# Design review: a minibinder for antibiotic biosynthesis monooxygenase

The target is antibiotic biosynthesis monooxygenase from Actinomycetes.

Target sequence: MTVIYRVDKFVVPEQARDQFWTNVRWTHSVLRSQPGFLDDVLLEKQSGPGRFNIVTIVRWSSTDDLTAAGTAVEKAHHAAAFQPAEFFRSAGIEADLGNYIAAQP

Starting binder sequence: MNEEKLRAILRILKIPIKRGFPPVLKRMLEIAEVISEEELERYVERFKNAKTEEEFFKVLNELFEEYLEKLEEKEEEEEQ

Predicted starting complex, target first:
Amino acid sequence: MTVIYRVDKFVVPEQARDQFWTNVRWTHSVLRSQPGFLDDVLLEKQSGPGRFNIVTIVRWSSTDDLTAAGTAVEKAHHAAAFQPAEFFRSAGIEADLGNYIAAQP
Amino acid sequence: MNEEKLRAILRILKIPIKRGFPPVLKRMLEIAEVISEEELERYVERFKNAKTEEEFFKVLNELFEEYLEKLEEKEEEEEQ
Repeated sequence: MTVIYRVDKFVVPEQARDQFWTNVRWTHSVLRSQPGFLDDVLLEKQSGPGRFNIVTIVRWSSTDDLTAAGTAVEKAHHAAAFQPAEFFRSAGIEADLGNYIAAQP
Repeated sequence: MNEEKLRAILRILKIPIKRGFPPVLKRMLEIAEVISEEELERYVERFKNAKTEEEFFKVLNELFEEYLEKLEEKEEEEEQ
């Protein structure tokens, strides 16, 4: 089993903070119901010079489970008429998305 | 759309607004076209009884899943 780390990094302006977190909590409620979900961590920058102020991490038991969960989230967003890319653009939110595995340096 | 369905939709929308979830009135009107008044009233009761955000999201997600299922059934019928 190779655990997949979905790591999302965001620059979220203060005025968008509450709406952003509401949408994240809702999206993560969908993720938690999916096969292969292991856990999630929601982080807000406490200190440091980096530009990202919010990071979310979700661990998946496989790439297939990650992909299926992405489809489930897309369906949930569609049903709610929520367009995350348009929300990010209008609210000035920057996102850096990636899937990672544990490194063996 | 009849008046009772509209009132059910407005009651449903009130709860997401209080929790900071953006209202989607247009989507709720579309939901009312494919979900019966009786089913909408059952969702109203479930939203009222949702005491935690997790319970609220569970009900909300189930409503949207039913909407998509009903919409797919309607579109299949119209293609025939």

All structures and binding outcomes here are computed predictions, not measurements.

## Round 1: Glu53Gln

The binder's Glu53, in helix 4, lies against target Arg25 and forms a salt bridge with it. Under Glu53Gln, predicted affinity drops sharply, and the starting design remains the template for further edits. The variant cannot be placed reliably. Glutamine keeps the size but loses the charge, so the salt bridge probably matters.

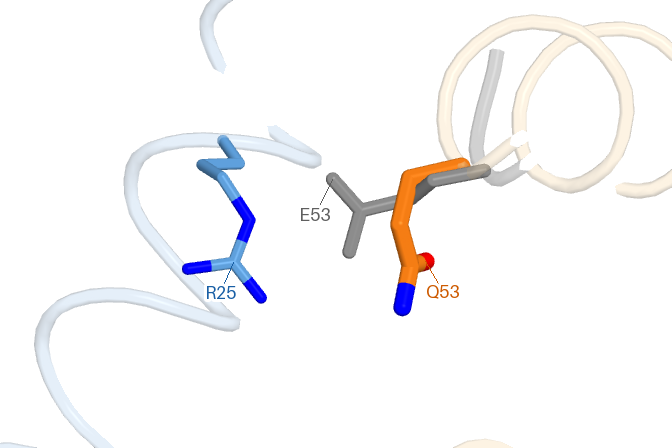
Glu53Gln laid onto the earlier pose beside target Arg25, with the old side chain gray, the new one orange and the target blue. Only one of the repeated predictions is pictured each time, with dashes for its possible hydrogen bonds; the discussion ignores those that don't recur across predictions.

## Round 2: Ile35Met/Tyr67Gly/Leu68Ala

In helix 4, binder Leu68 rests on target Lys75 and Ala79, and Tyr67 grazes Ala79; loop residue Ile35 has no steady contact. With these edits, the binder likely ranks far above the template, and replaces it.

Ala68 keeps only Ala79, while Met35 and Gly67 make no steady contact. Binder Pro23 gains target Phe82, although hydrogen bonds to target His78 and Ser29 disappear. Smaller side chains may let helix 4 settle better, but no edit is isolated.

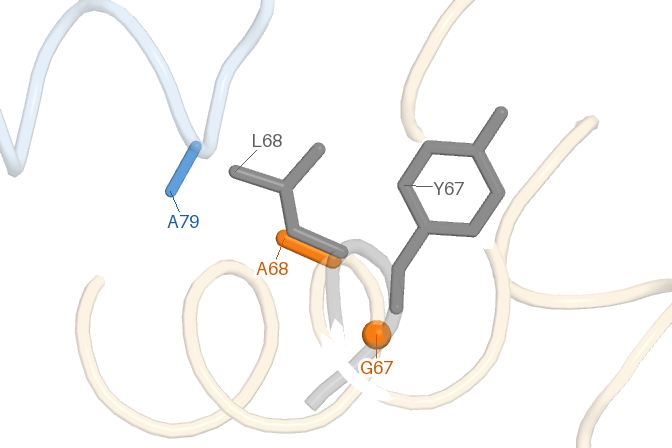
Leu68Ala and Tyr67Gly near target Ala79, with the old binder laid onto the new pose.

## Round 3: Val24Met/Phe57Thr/Asn61Val

Binder Phe57 covers target Arg25, Trp26 and Ser29, Asn61 hydrogen-bonds to Trp26, and Val24 brushes Ala80. This variant shows a large loss in predicted affinity.

Thr57 now meets target Ser29 and Val30, Val61 meets Ala76, and Met24 reaches Trp26, Ala80 and Phe82. Neighboring contacts also rearrange, suggesting that the binder shifts, perhaps for want of the aromatic ring.

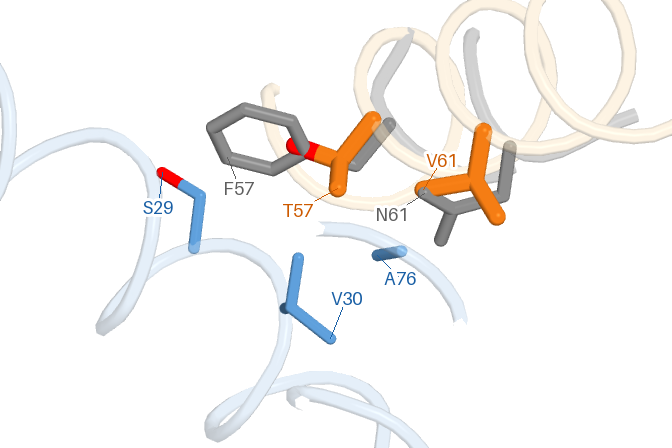
Phe57Thr and Asn61Val near target Ser29, Val30 and Ala76, with the old binder laid onto the new pose.

## Round 4: Pro23Glu/Arg27Ile/Ile31Gln

Binder Arg27, in helix 2, hydrogen-bonds to the backbone of target Ala79 and lies along Ala80 and Ala81. Pro23 contacts target Phe82, and Ile31 skims Ala79. The modelled interface after these edits is much less stable.

Ile27 keeps Ala80 and Ala81, and Gln31 takes over the backbone bond, but Glu23 only grazes target Gln19. Losing arginine's charge or proline's rigidity could be responsible.

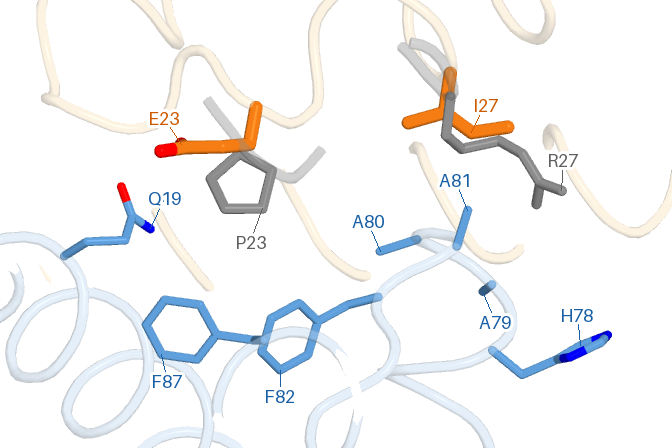
Arg27Ile and Pro23Glu with target Gln19, His78 through Phe82, and Phe87.

## Round 5: Arg19Lys/Phe21Thr/Glu53Ala

Binder Phe21 sits on target Thr22 and Trp26, Arg19 brushes Thr22, and Glu53 pairs with Arg25. Adding these edits is expected to make binding much weaker.

Lys19 gains a salt bridge to target Asp18 and a backbone hydrogen bond to Gln19, but Thr21 hardly reaches Gln19 and Ala53 loses contact. The new polar links apparently cannot replace the ring and the Arg25 pairing.

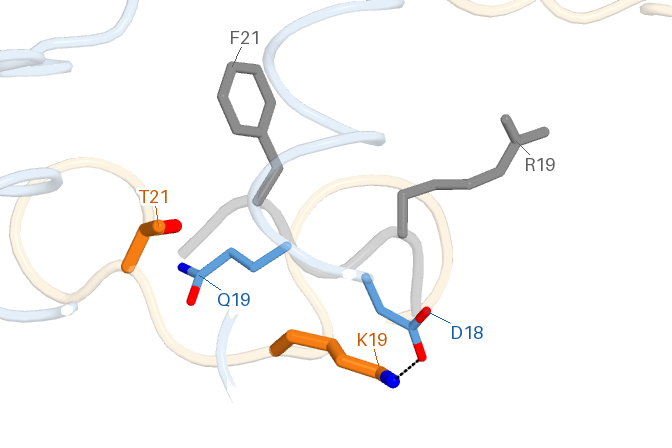
Phe21Thr and Arg19Lys near target Asp18 and Gln19, with the old binder laid onto the new pose.

## Round 6: Val24Ala/Gly67Tyr/Ala68Leu

Binder Ala68 contacts target Ala79, Val24 skims Ala80, and Gly67 has no steady partner. Once these edits are made, the binder is predicted to bind far more loosely.

Tyr67 and Leu68 recover their original contacts, and Ala24 grazes target Ala80 and Ala81. Since Met35 remains, the reversal suggests that small residues at 67 and 68 helped in round 2, though Val24Ala clouds the comparison.

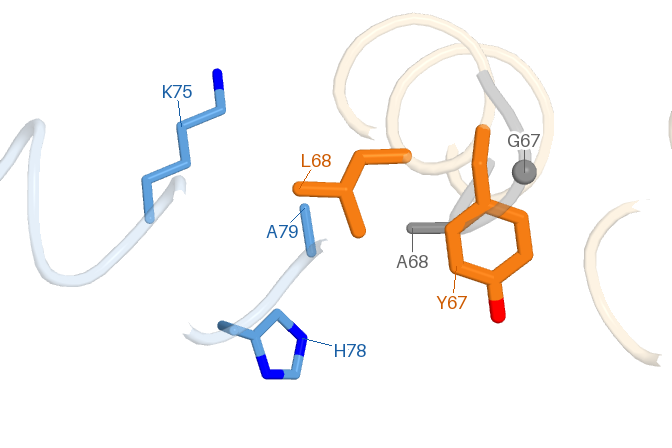
Ala68Leu and Gly67Tyr beside target Lys75, His78 and Ala79.

## Round 7: Glu65Met

Binder Glu65, in helix 4, only brushes target Ala79. Under Glu65Met, predicted affinity holds about steady, and the template stays. Met65 leans on target Lys75, and binder Arg27 regains its bond to the His78 backbone. These added contacts bring no evident benefit.

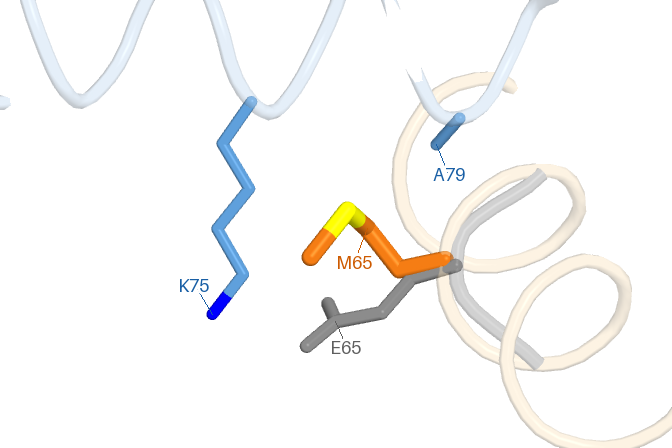
Glu65Met beside target Lys75 and Ala79.

## Round 8: Arg27Glu/Ile31Val/Glu65Leu

Binder Arg27 engages target Ala79 through Ala81, while Ile31 and Glu65 graze Ala79. With these edits, the binder likely ranks far below the template.

No dependable pose emerges. A target helix ends here, and its exposed carbonyls should suit arginine and repel glutamate, making Arg27Glu the leading suspect among the three.

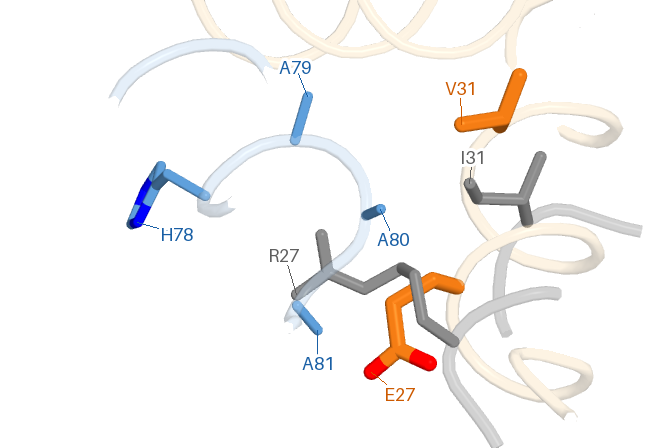
Arg27Glu and Ile31Val beside target His78 through Ala81.

## Round 9: Val24Asp/Leu29Val/Glu65Met

Binder Val24 and Glu65 lightly touch target Ala80 and Ala79, respectively; Leu29, in helix 2, has no steady contact. This variant shows a gain in predicted affinity and becomes the template.

Asp24 rests on target Ala81, Met65 meets Lys75, and Arg27 again bonds to the His78 backbone. Val29 stays out of contact. Glu65Met alone is neutral, so the gain presumably needs at least one of the other edits.

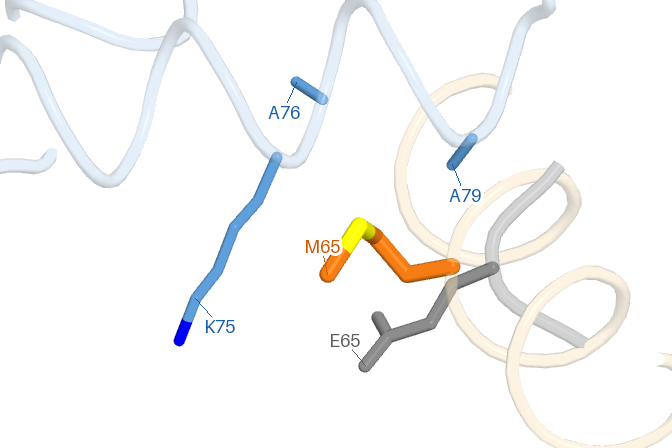
Glu65Met with target Lys75, Ala76 and Ala79.

## Round 10: Gly20Leu/Arg27Phe/Phe57Tyr

Binder Gly20 skims target Thr22, Arg27 bonds to the His78 and Ala79 backbone, and Phe57 covers Arg25, Trp26 and Ser29. The modelled interface after these edits is far less stable.

The variant has no trustworthy placement. Phenylalanine cannot donate arginine's hydrogen bonds, though a stiffer loop or a buried tyrosine hydroxyl could also hurt.

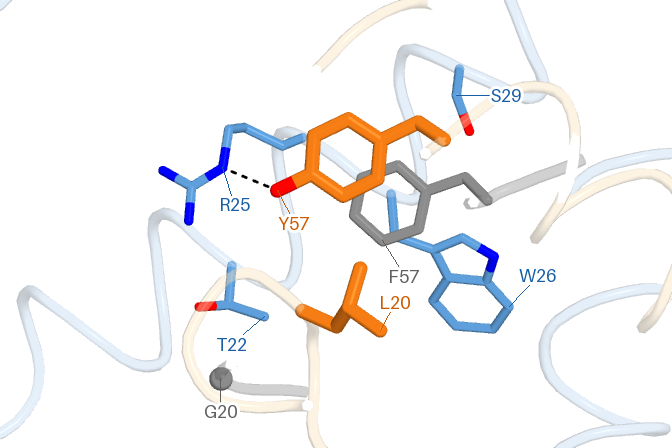
Phe57Tyr and Gly20Leu near target Thr22, Arg25, Trp26 and Ser29.

## Round 11: Phe21Val/Asp24Leu/Asn61Met

Binder Phe21 contacts target Thr22 and Trp26, Asp24 meets Ala81, and Asn61 hydrogen-bonds to Trp26. Adding these edits is expected to weaken binding greatly.

Leu24 finds target Phe82 and Met61 finds Ala76, but Val21 merely brushes Thr22. As in round 5, a short branched residue seems a poor substitute for the ring.

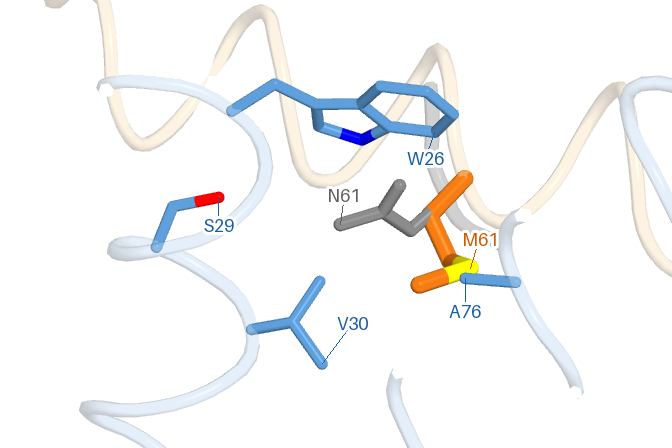
Asn61Met among target Trp26, Ser29, Val30 and Ala76.

## Round 12: Asp24Met/Arg27Lys/Phe64Pro

Binder Phe64 lies over target Ala79 and Ala80, Asp24 contacts Ala81, and Arg27 spans His78 through Ala81. Once these edits are made, the binder is predicted to hold the target much more loosely.

The pose is unresolved. Proline probably disrupts helix 4, and lysine may not reproduce arginine's forked hydrogen bonding.

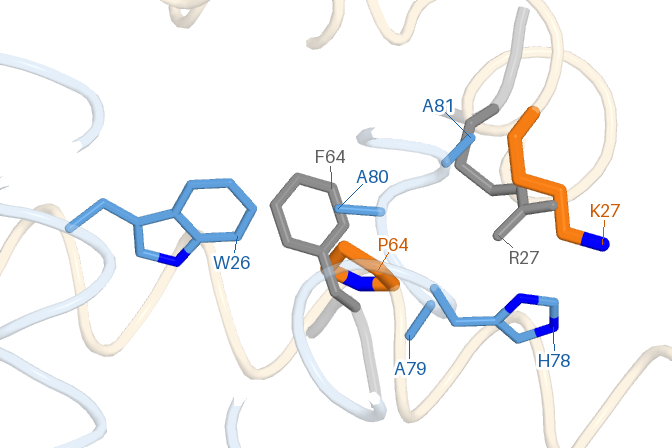
Arg27Lys and Phe64Pro with target Trp26 and His78 through Ala81.

## Round 13: Glu53Gln/Asn61Val/Met65Glu

Binder Glu53, Asn61 and Met65 engage target Arg25, Trp26 and Lys75, respectively. Under these edits, predicted affinity falls steeply. No reliable contacts can be assigned. Glu53Gln alone has this effect in round 1, so the missing salt bridge may be explanation enough.

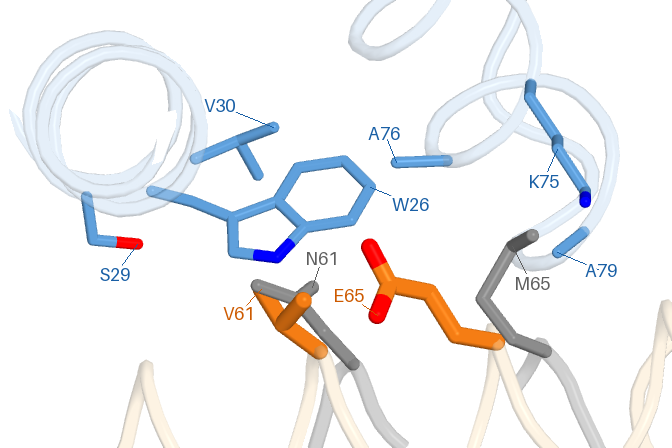
Asn61Val and Met65Glu with target Trp26, Ser29, Val30, Lys75, Ala76 and Ala79.

## Round 14: Asp24Glu/Glu54Tyr/Glu72Met

Binder Asp24 contacts target Ala81; Glu54 and Glu72, in helix 4, have no steady partners. With these edits, the binder likely ranks far below the template.

Glu24 only skims target Ala80 and Ala81, Tyr54 meets Ser29, and Met72 stays clear. These modest changes do not explain so large a loss, although removing acids might reduce attraction to the target's basic residues.

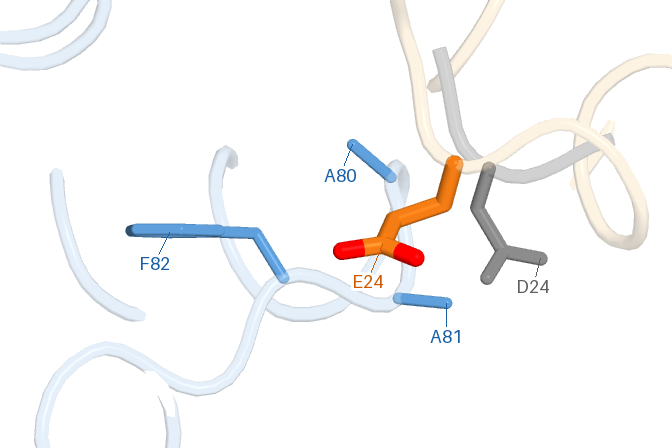
Asp24Glu beside target Ala80, Ala81 and Phe82.

## Round 15: Pro22Lys

Binder Pro22, in the loop beside Phe21, has no steady target contact in this template. Variant Pro22Lys shows a gain in computed affinity and is carried forward.

Lys22 only grazes target Gln19, but binder Phe64 now reaches target Trp26. The benefit may be indirect, with a more flexible loop letting the binder seat better.

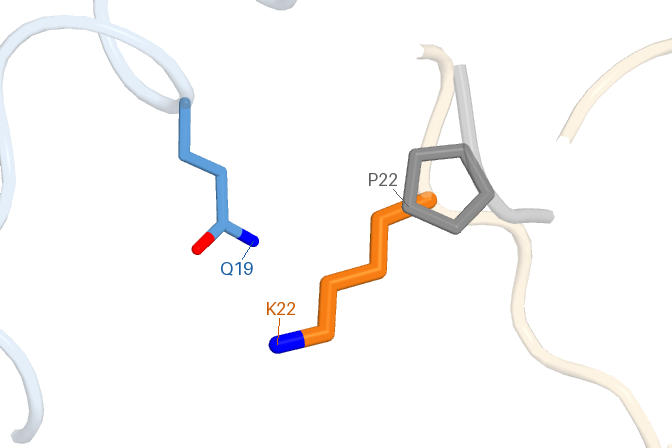
Pro22Lys near target Gln19.

## Round 16: Arg19Tyr/Leu60Val/Asn61Leu

Binder Asn61 now only brushes target Trp26, Val30 and Ala76, while Arg19 and Leu60 lack steady contacts. The modelled interface after these edits is less stable.

Leu61 presses on all three of those target residues, Val60 meets Trp26, and Tyr19 makes a backbone hydrogen bond with Arg25. Binder Arg27 loses target Ala80, but the contacts do not clearly explain the decline.

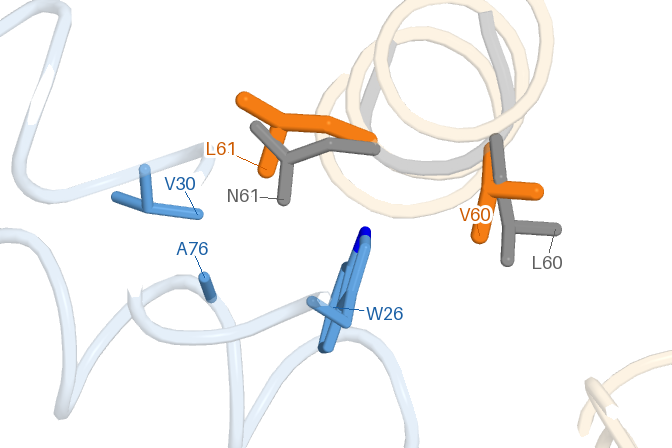
Asn61Leu and Leu60Val with target Trp26, Val30 and Ala76.

## Round 17: Ile9Leu/Arg11Lys/Asn61Leu

Binder Ile9 and Arg11, in helix 1, lie outside the interface, and Asn61 skims target Trp26, Val30 and Ala76. Adding these edits is expected to leave binding about the same, so the template stays.

Leu61 contacts target Val30 and Ala76, and Arg27 again loses Ala80. Leucine thus seems tolerated here, pointing to Arg19Tyr or Leu60Val as the problem in round 16.

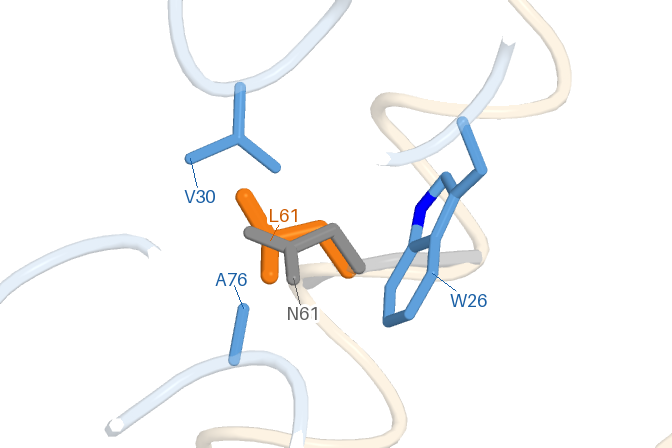
Asn61Leu with target Trp26, Val30 and Ala76.

## The final design and what the target favors

The best design is the round 15 template, carrying Pro22Lys/Val24Asp/Leu29Val/Ile35Met/Glu65Met/Tyr67Gly/Leu68Ala. It ranks far above the start, with a confidently predicted interface.

Final sequence: MNEEKLRAILRILKIPIKRGFKPDLKRMVEIAEVMSEEELERYVERFKNAKTEEEFFKVLNELFMEGAEKLEEKEEEEEQ

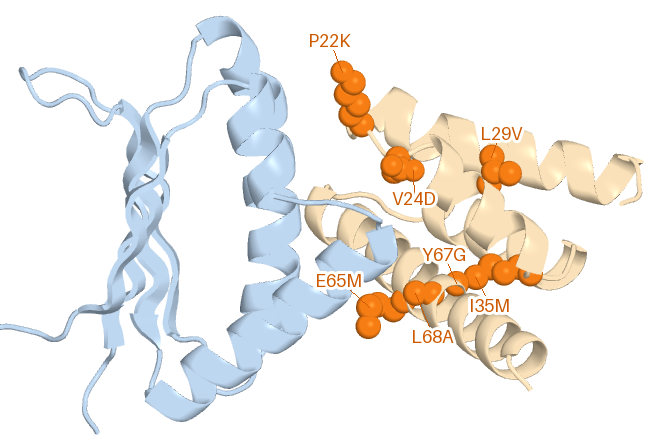
The final complex, with the target pale blue, the binder pale orange and side chains that differ from the start as orange spheres.

The predictions favor an aromatic cluster around target Trp26, supplied by binder Phe21, Phe57 and Phe64, with charged anchors on either side. One is an acid at binder position 53 facing target Arg25, the only anchor tested alone; binder Glu54 also pairs with target Arg32 in the final model. The other is arginine at binder position 27, bonding to the backbone of target His78 and Ala79. Every variant replacing that arginine or one of the three rings fares much worse, though always alongside other edits.

At the binder's edges, the predictions favor small residues at 67 and 68, lysine over proline at 22 and, less certainly, aspartate at 24. Position 61 accepts asparagine or leucine, and 65 glutamate or methionine. They disfavor neutralizing Glu53, shrinking the rings or putting proline in helix 4, and extra contacts alone are no sign of better predicted binding.